What surface does a binder have to cover here? On this DUF4440 domain-containing protein from Burkholderiaceae, it is a sheet of strands, largely oily and studded with aliphatic and aromatic side chains, with polar and charged residues around its edges and in the neighbouring loops. A good partner therefore needs greasy side chains for the middle and well-placed polar ones for the rim. The structures and the binding outcomes described here are all computed; none has been measured.

Which two proteins are involved? The target is a single domain, and the binder is a small protein of three helices.

Target sequence: MLKNASRHFSRAALFSALALSTASAFAGSSQADFRPRLDKIETSWKAQDADAVASVYSKDAIVTGQDSPDAAKGRAAVSAKVKELMAGARSTKISIYDTQVLSDRSALTWVTWDVEPKDSQEKPFSTKSLFVWKKVGNEWLIVADMYALGPMSAK

Starting binder sequence: HEEKELDEESEQFIKQLQQLFQVFPDFDDDEAYQIIYALLEQQGFDDEEQIDKFFKKFLKLRKKFR

In silico complex, binder last:
Amino acid sequence: MLKNASRHFSRAALFSALALSTASAFAGSSQADFRPRLDKIETSWKAQDADAVASVYSKDAIVTGQDSPDAAKGRAAVSAKVKELMAGARSTKISIYDTQVLSDRSALTWVTWDVEPKDSQEKPFSTKSLFVWKKVGNEWLIVADMYALGPMSAK
Amino acid sequence: HEEKELDEESEQFIKQLQQLFQVFPDFDDDEAYQIIYALLEQQGFDDEEQIDKFFKKFLKLRKKFR
Repeated sequence: MLKNASRHFSRAALFSALALSTASAFAGSSQADFRPRLDKIETSWKAQDADAVASVYSKDAIVTGQDSPDAAKGRAAVSAKVKELMAGARSTKISIYDTQVLSDRSALTWVTWDVEPKDSQEKPFSTKSLFVWKKVGNEWLIVADMYALGPMSAK
Repeated sequence: HEEKELDEESEQFIKQLQQLFQVFPDFDDDEAYQIIYALLEQQGFDDEEQIDKFFKKFLKLRKKFR
């Protein structure tokens, strides 16, 4: 496969020769790029607006995860899934655990969702997601969300 | 250790990953490899040989559905 050669070129060049140019690249893909999009999910959830939450996902986004028989495909399916979850969840707070830059227009974030249930007799709980982001125009959109129940693991 | 817990779940998970990658036409092979690696690592697959095997399956599917 040729992908290792491409990846090797990028990484080897950065470590051995291009410290100054890597400093420039670092400025363009930080947690600051995704935080406003995650803030929108949090505020839209608090407003119980499933369509607004789903607007952070791309038109063809795929959401799937543990115990899901089929992926939710497309913004309408994501909104329907969010609306179902909102029925029991008052609010959520999303924390970025880690970020990996793939290119100037693509990235990964590992996040924890801390969920506050509507029922005061239920305890807060966590889920986690790996988000695949793509920058479309000037907006970062989630194109894939692979979620799992429980918090980010402390190994 | 992962063979015991993931036989049935891992096949279902691999099918879910295949569905995800059928809708990622704009990622190049390098990006796709990094995404696959991250997804498998999150699910507890840390065997590089297994990850490469799965990536080869992905490349076959991508070639079929271009």

How does the starting binder sit on that surface? In the model, helices 1 and 2 and the loop between them do the work. On helix 1, Gln16 hydrogen-bonds to the target's Thr64 and to the backbone of its Gly65, while Leu20 and Val23 cover Ile62. In the loop, Phe24 and Phe27 lie over Val143 and its neighbours. On helix 2, Glu31 hydrogen-bonds to Ser103 and Ser106, Gln34 to Gln100, and Gln42 to the backbone of Met146. Ile35, Ala38 and Leu39 fill in the oily stretch around Leu102, Trp110, Leu130, Val132 and Met146. This is the first working design; each variant below is compared with the working design of its moment.

Is the p.Ala38Gly variant, on helix 2, worse at binding than the working design? Yes, it is predicted to be worse, so Ala38 stays. Ala38 rests against the target's Trp110, and glycine has no side chain to offer in its place. The loss of that small oily contact may be the reason, though the variant's own placement is too uncertain to show it.

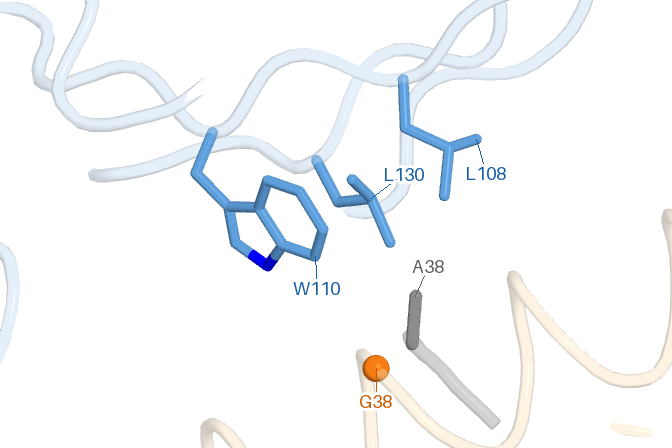
Close-up of p.Ala38Gly laid onto the earlier design's pose, with the old side chain in gray, the new one in orange and the target's Leu108, Trp110 and Leu130 in blue. Throughout, dashed lines are the polar contacts of just the one model drawn; the discussion ignores those that don't recur across predictions.

I was wondering whether you might tell me if p.Gly44Asn, in the loop between helices 2 and 3, makes this a weaker binder of the target. Not weaker, just equivalent, according to the prediction, and the working design is unchanged. Gly44 has no lasting contact with the target, and Asn44 only grazes Lys155. The binder's pose shifts somewhat, but little is gained or lost at this spot.

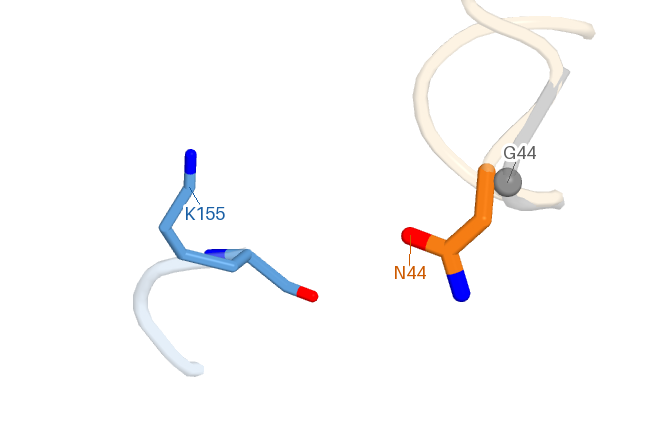
Close-up of p.Gly44Asn, with the old binder laid onto the new pose and the target's Lys155 drawn.

Answer with up, down, or flat: how does the variant combining p.Gln34Ala, p.Ala38Gly, p.Gln42Leu and p.Lys53Glu affect predicted binding? Up, plainly, and all four substitutions carry forward into a new working design. Gln34 gives up its hydrogen bond to the target's Gln100, and Ala34 and Gly38 touch the surface only lightly. Leu42, by contrast, covers Lys128, Ser129, Leu130 and Tyr147, and its backbone hydrogen-bonds to Lys128; the old side-chain bond from Gln42 to the backbone of Met146 is gone. Position 53, on helix 3, meets nothing before or after. The pose also shifts, bringing Glu31 against Leu102 and Gln43 against Gln66. An oily side chain beside Leu130 and Tyr147 is a plausible source of the gain, but the four changes arrive together and none can be given the credit.

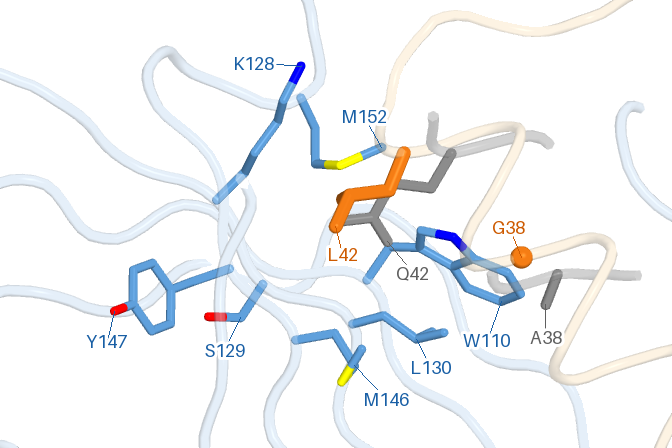
Close-up of p.Gln42Leu and p.Ala38Gly, with the target's Trp110, Lys128, Ser129, Leu130, Met146, Tyr147 and Met152 drawn.

What do p.Phe24Trp, p.Phe27Asp, p.Glu31Ile and p.Gln43Tyr, made together, do to the strength of the complex? They weaken it by a large margin, the prediction says, and all four are dropped. In the working design, Phe24 lies on the target's Asp60 and Val143, Phe27 on Val132 and Lys134, and Gln43 on Gln66, while Glu31 touches Leu102 and hydrogen-bonds to Ser106. The variant's pose cannot be trusted, so its new contacts are unknown. Placing a charged aspartate where a phenylalanine met Val132 probably hurts, but the blame can't be divided among the four.

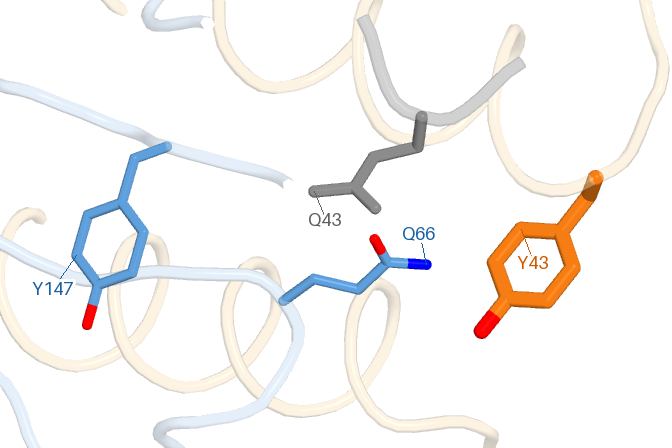
Close-up of p.Gln43Tyr laid onto the earlier design's pose, with the target's Gln66 and Tyr147 drawn.

Estimate whether p.Ile35Trp, on helix 2, improves, impairs, or maintains binding. It likely impairs it, and the predicted drop is large, so Ile35 is kept. Ile35 sits against the target's Val132. Tryptophan is oily too, but far bigger, and may simply be too bulky for the space; the model finds no reliable position for it.

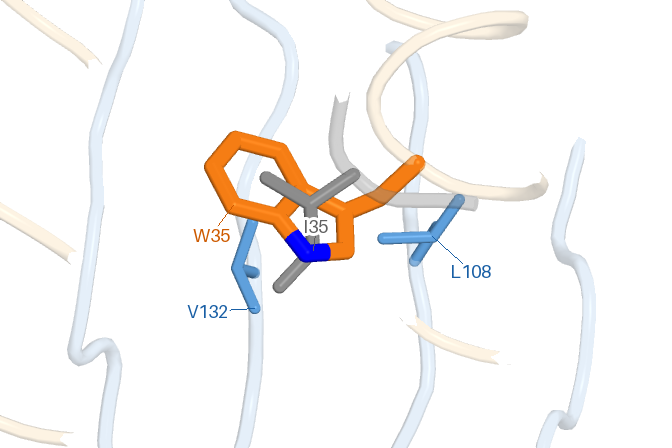
Close-up of p.Ile35Trp, with the target's Leu108 and Val132 drawn.

Is the p.Glu31Tyr variant, near the start of helix 2, worse at binding than the working design? Yes, much worse by prediction, and Glu31 remains. Glu31 does two jobs, touching the target's Leu102 and hydrogen-bonding to Ser106. Tyrosine is larger and lacks the negative charge, so it may not manage both, although its placement is too unsure to confirm this.

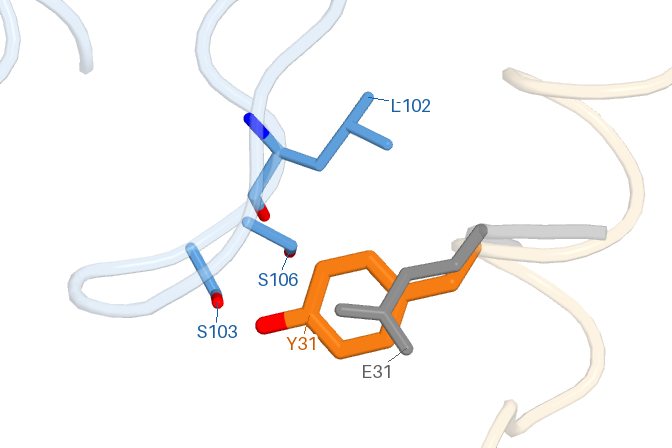
Close-up of p.Glu31Tyr laid onto the earlier design's pose, with the target's Leu102, Ser103 and Ser106 drawn.

I was wondering whether you might tell me if p.Leu42Glu, toward the end of helix 2, makes this a weaker binder of the target. Yes, a far weaker one, as modelled, and Leu42 stays. Leu42 covers the target's Lys128, Ser129, Leu130 and Tyr147. Glutamate might be expected to welcome Lys128, but any such attraction apparently doesn't repay the cost of setting a charge beside Leu130 and Tyr147. No dependable pose is available to check this.

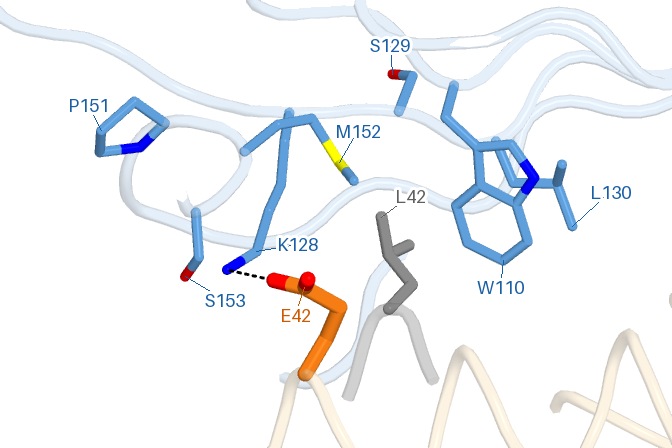
Close-up of p.Leu42Glu, with the target's Trp110, Lys128, Ser129, Leu130, Pro151, Met152 and Ser153 drawn.

Answer with up, down, or flat: how does p.Leu39Phe, in the middle of helix 2, affect predicted binding? Up, and by a wide margin; Phe39 joins the working design. Leu39 touches the target's Leu130 and Met146, whereas Phe39 keeps only Met146. On helix 1, Gln12 now rests on Pro69, and the side chain of Gln19 hydrogen-bonds to the backbones of Pro69 and Ala71, while Gln43 lets go of Gln66. A broad aromatic ring may suit Met146 well, but the contacts don't show how a change on helix 2 brings about the gains on helix 1.

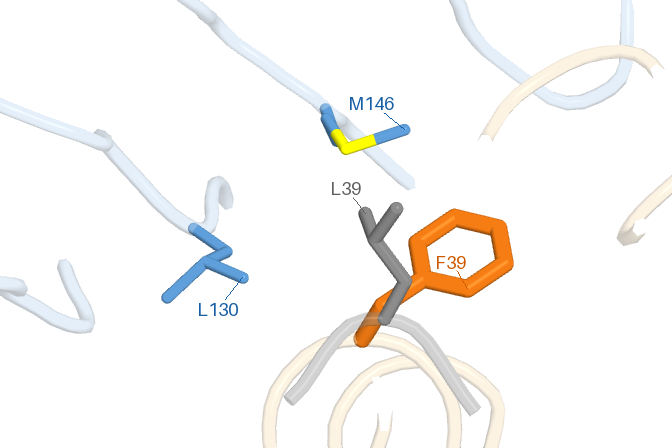
Close-up of p.Leu39Phe, with the target's Leu130 and Met146 drawn.

What does the variant with p.Gln12Arg, p.Gln16Glu and p.Leu20Lys on helix 1 and p.Tyr37Val on helix 2 do to the strength of the complex? It weakens it greatly, by prediction, and none of the four is kept. Arg12 loses the contact with the target's Pro69. Glu16 only brushes Pro69, losing the hydrogen bonds to Thr64 and to the backbone of Gly65. Lys20 keeps Ile62 but gives up Ala144 and Met146. Position 37 faces no target residue either way. The salt bridge from Lys15 to Asp70 and the Gln19 hydrogen bonds disappear too, and new contacts from Phe13 and Phe39 don't make up for it. A charged lysine among oily residues is a likely part of the trouble, though the four changes can't be separated here.

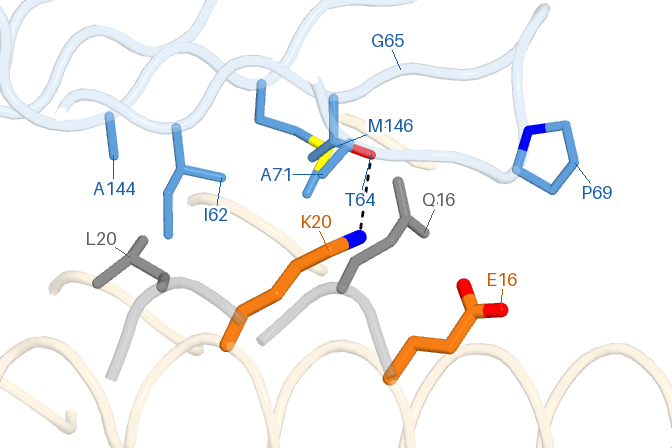
Close-up of p.Leu20Lys and p.Gln16Glu, with the target's Ile62, Thr64, Gly65, Pro69, Ala71, Ala144 and Met146 drawn.

Estimate whether p.Pro25Leu, in the loop between helices 1 and 2, improves, impairs, or maintains binding. It likely impairs it, so Pro25 stays. Neither side chain has a steady contact with the target, so the effect must be indirect. The pose shifts: Lys15 loses its salt bridge to Asp70, Gln19 its bond to the backbone of Ala71, and Gln16 its packing against Thr64, while Leu20 gains Thr64. Those losses on helix 1 fit the weaker prediction.

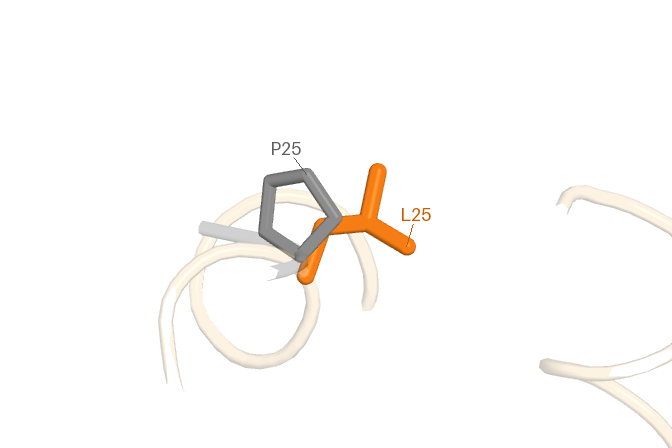
Close-up of p.Pro25Leu, where no target residue is close enough to be drawn.

Is the p.Gly44Asn variant, now tried in the current working design, worse at binding? Yes, much worse by prediction, and Gly44 is retained. Asn44 merely skims the target's Lys128, and the contacts offer no explanation for so large a drop. The same substitution is predicted to be neutral in the starting design, so its effect depends on the rest of the binder.

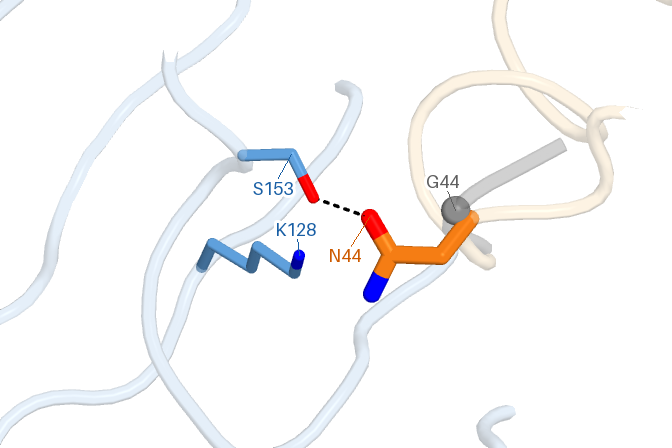
Close-up of p.Gly44Asn in the later design, with the target's Lys128 and Ser153 drawn.

I was wondering whether you might tell me if p.Lys57Leu, out on helix 3, makes this a weaker binder of the target. Yes, far weaker in the prediction, and Lys57 stays. Neither residue meets the target. What changes is on helix 1, where Gln19 loses its hydrogen bond to the backbone of Pro69 and its packing on Ala71, and Leu20 loses Ala144. Why a change on helix 3 should do this is not clear from the contacts.

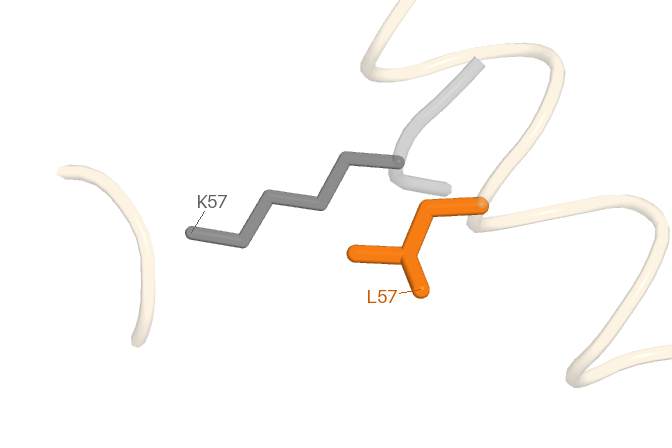
Close-up of p.Lys57Leu, where no target residue is close enough to be drawn.

Answer with up, down, or flat: how does p.Gln12Met, on helix 1, affect predicted binding? Flat, and the working design keeps Gln12. Met12 still rests on the target's Pro69 and adds Gln66, while Gln19 loses its packing on Ala71. Both side chains are uncharged and similar in length, which may be why the exchange costs so little.

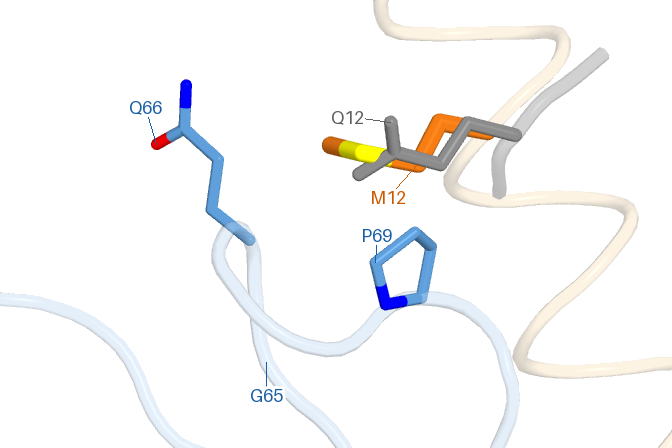
Close-up of p.Gln12Met, with the target's Gly65, Gln66 and Pro69 drawn.

What does p.Gln16Glu, by itself on helix 1, do to the strength of the complex? It weakens it, by prediction, and Gln16 stays. Glu16 keeps the hydrogen bond to the target's Thr64 but loses the one to the backbone of Gly65, along with its packing on Thr64 and Pro69. As the pose shifts, the Lys15 salt bridge to Asp70 goes as well, and Glu9 ends up near Asp67, a like charge. The neutral amide seems to suit this spot better than a negative charge.

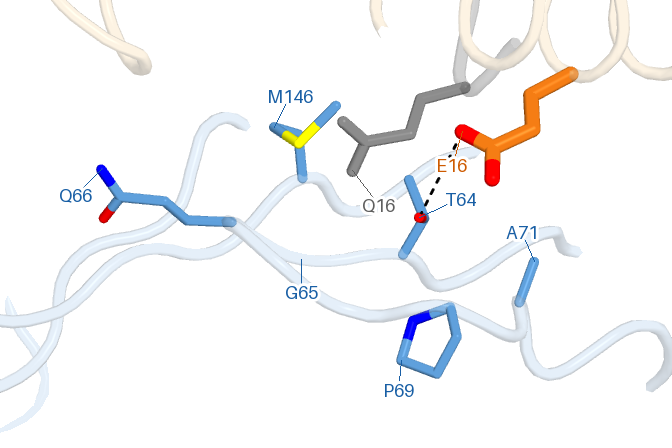
Close-up of p.Gln16Glu, with the target's Thr64, Gly65, Gln66, Pro69, Ala71 and Met146 drawn.

Estimate whether p.Leu17Glu, on helix 1, improves, impairs, or maintains binding. It likely impairs it severely, and Leu17 is kept. Leu17 only skirts the target's Met146, and Glu17 reaches nothing. Lys15 loses Asp70, Gln19 loses the backbone of Ala71, and Phe24 loses Asp60. A charge is probably a poor stand-in for an oily side chain at this edge of the interface.

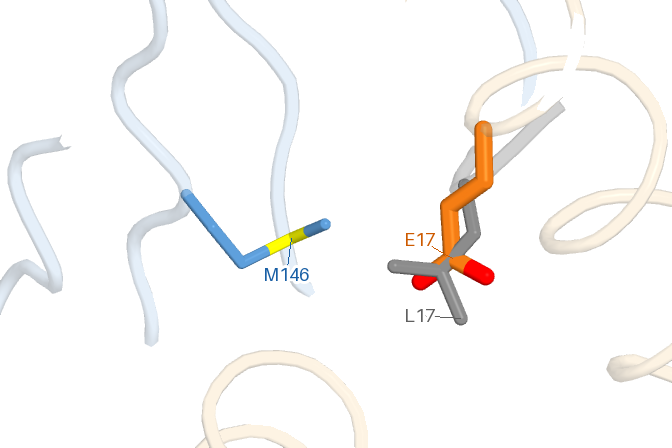
Close-up of p.Leu17Glu, with the target's Met146 drawn.

Is the p.Gln43Lys variant, at the end of helix 2, worse at binding than the working design? Yes, far worse by prediction, and Gln43 stays. Gln43 lightly touches the target's Tyr147 and Ala148, whereas Lys43 packs against Gln66, so the local contact actually grows. The pose shifts, however, and helix 1 loses the Lys15 salt bridge and both Gln19 hydrogen bonds, which may outweigh that gain.

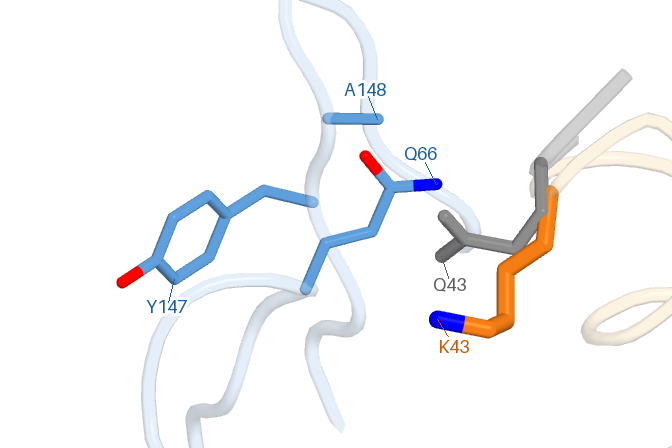
Close-up of p.Gln43Lys, with the target's Gln66, Tyr147 and Ala148 drawn.

Which design is the overall best, then? It is the one carrying p.Gln34Ala, p.Ala38Gly, p.Gln42Leu, p.Lys53Glu and p.Leu39Phe, and it is predicted to bind far better than the starting binder.

Final binder sequence: HEEKELDEESEQFIKQLQQLFQVFPDFDDDEAYAIIYGFLELQGFDDEEQIDEFFKKFLKLRKKFR

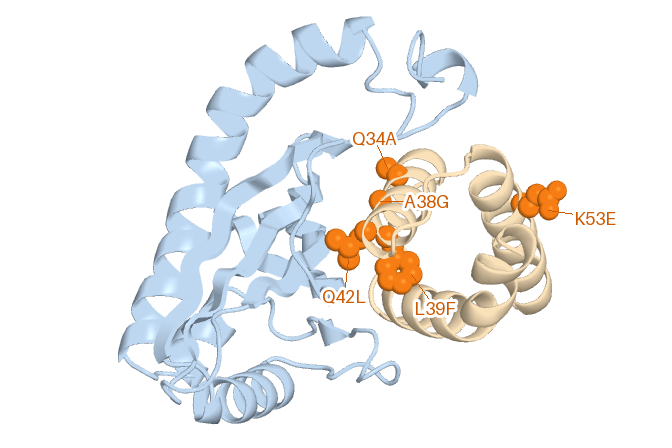
The whole final complex, with the target in pale blue, the binder in pale orange and the side chains that differ from the start shown as orange spheres.

What, in the end, does this target want from a binder? On helix 2, the predictions favor phenylalanine at 39 against Met146, a side chain no bulkier than isoleucine at 35 against Val132, and glutamate at 31 for Ser106 and Leu102. Position 42 wants leucine rather than glutamate over Leu130 and Tyr147; its advantage over the original glutamine is seen only in company. Glycine at 38 is likewise favored only as part of a group, and loses when tried alone in the starting design.

And on helix 1? The predictions favor neutral side chains at 12 and 16, with glutamine at 16 reaching Thr64 and Gly65, and an oily residue at 17. Leucine at 20 suits the patch of Ile62, Ala144 and Met146, though lysine there is tried only alongside other changes. Lys15 and Gln19 are never substituted, but their bonds to the loop at Pro69, Asp70 and Ala71 are often missing from weaker variants, so they look worth protecting. Phe24 and Phe27 look useful as oily cover in the loop, on thinner evidence.

What is best avoided? Charges placed in or beside the oily patch, oversized side chains at 31 and 35, and lysine at 43. Residues that never touch the target deserve care too: in the final design, Pro25, Gly44 and Lys57 are all predicted to be better left alone.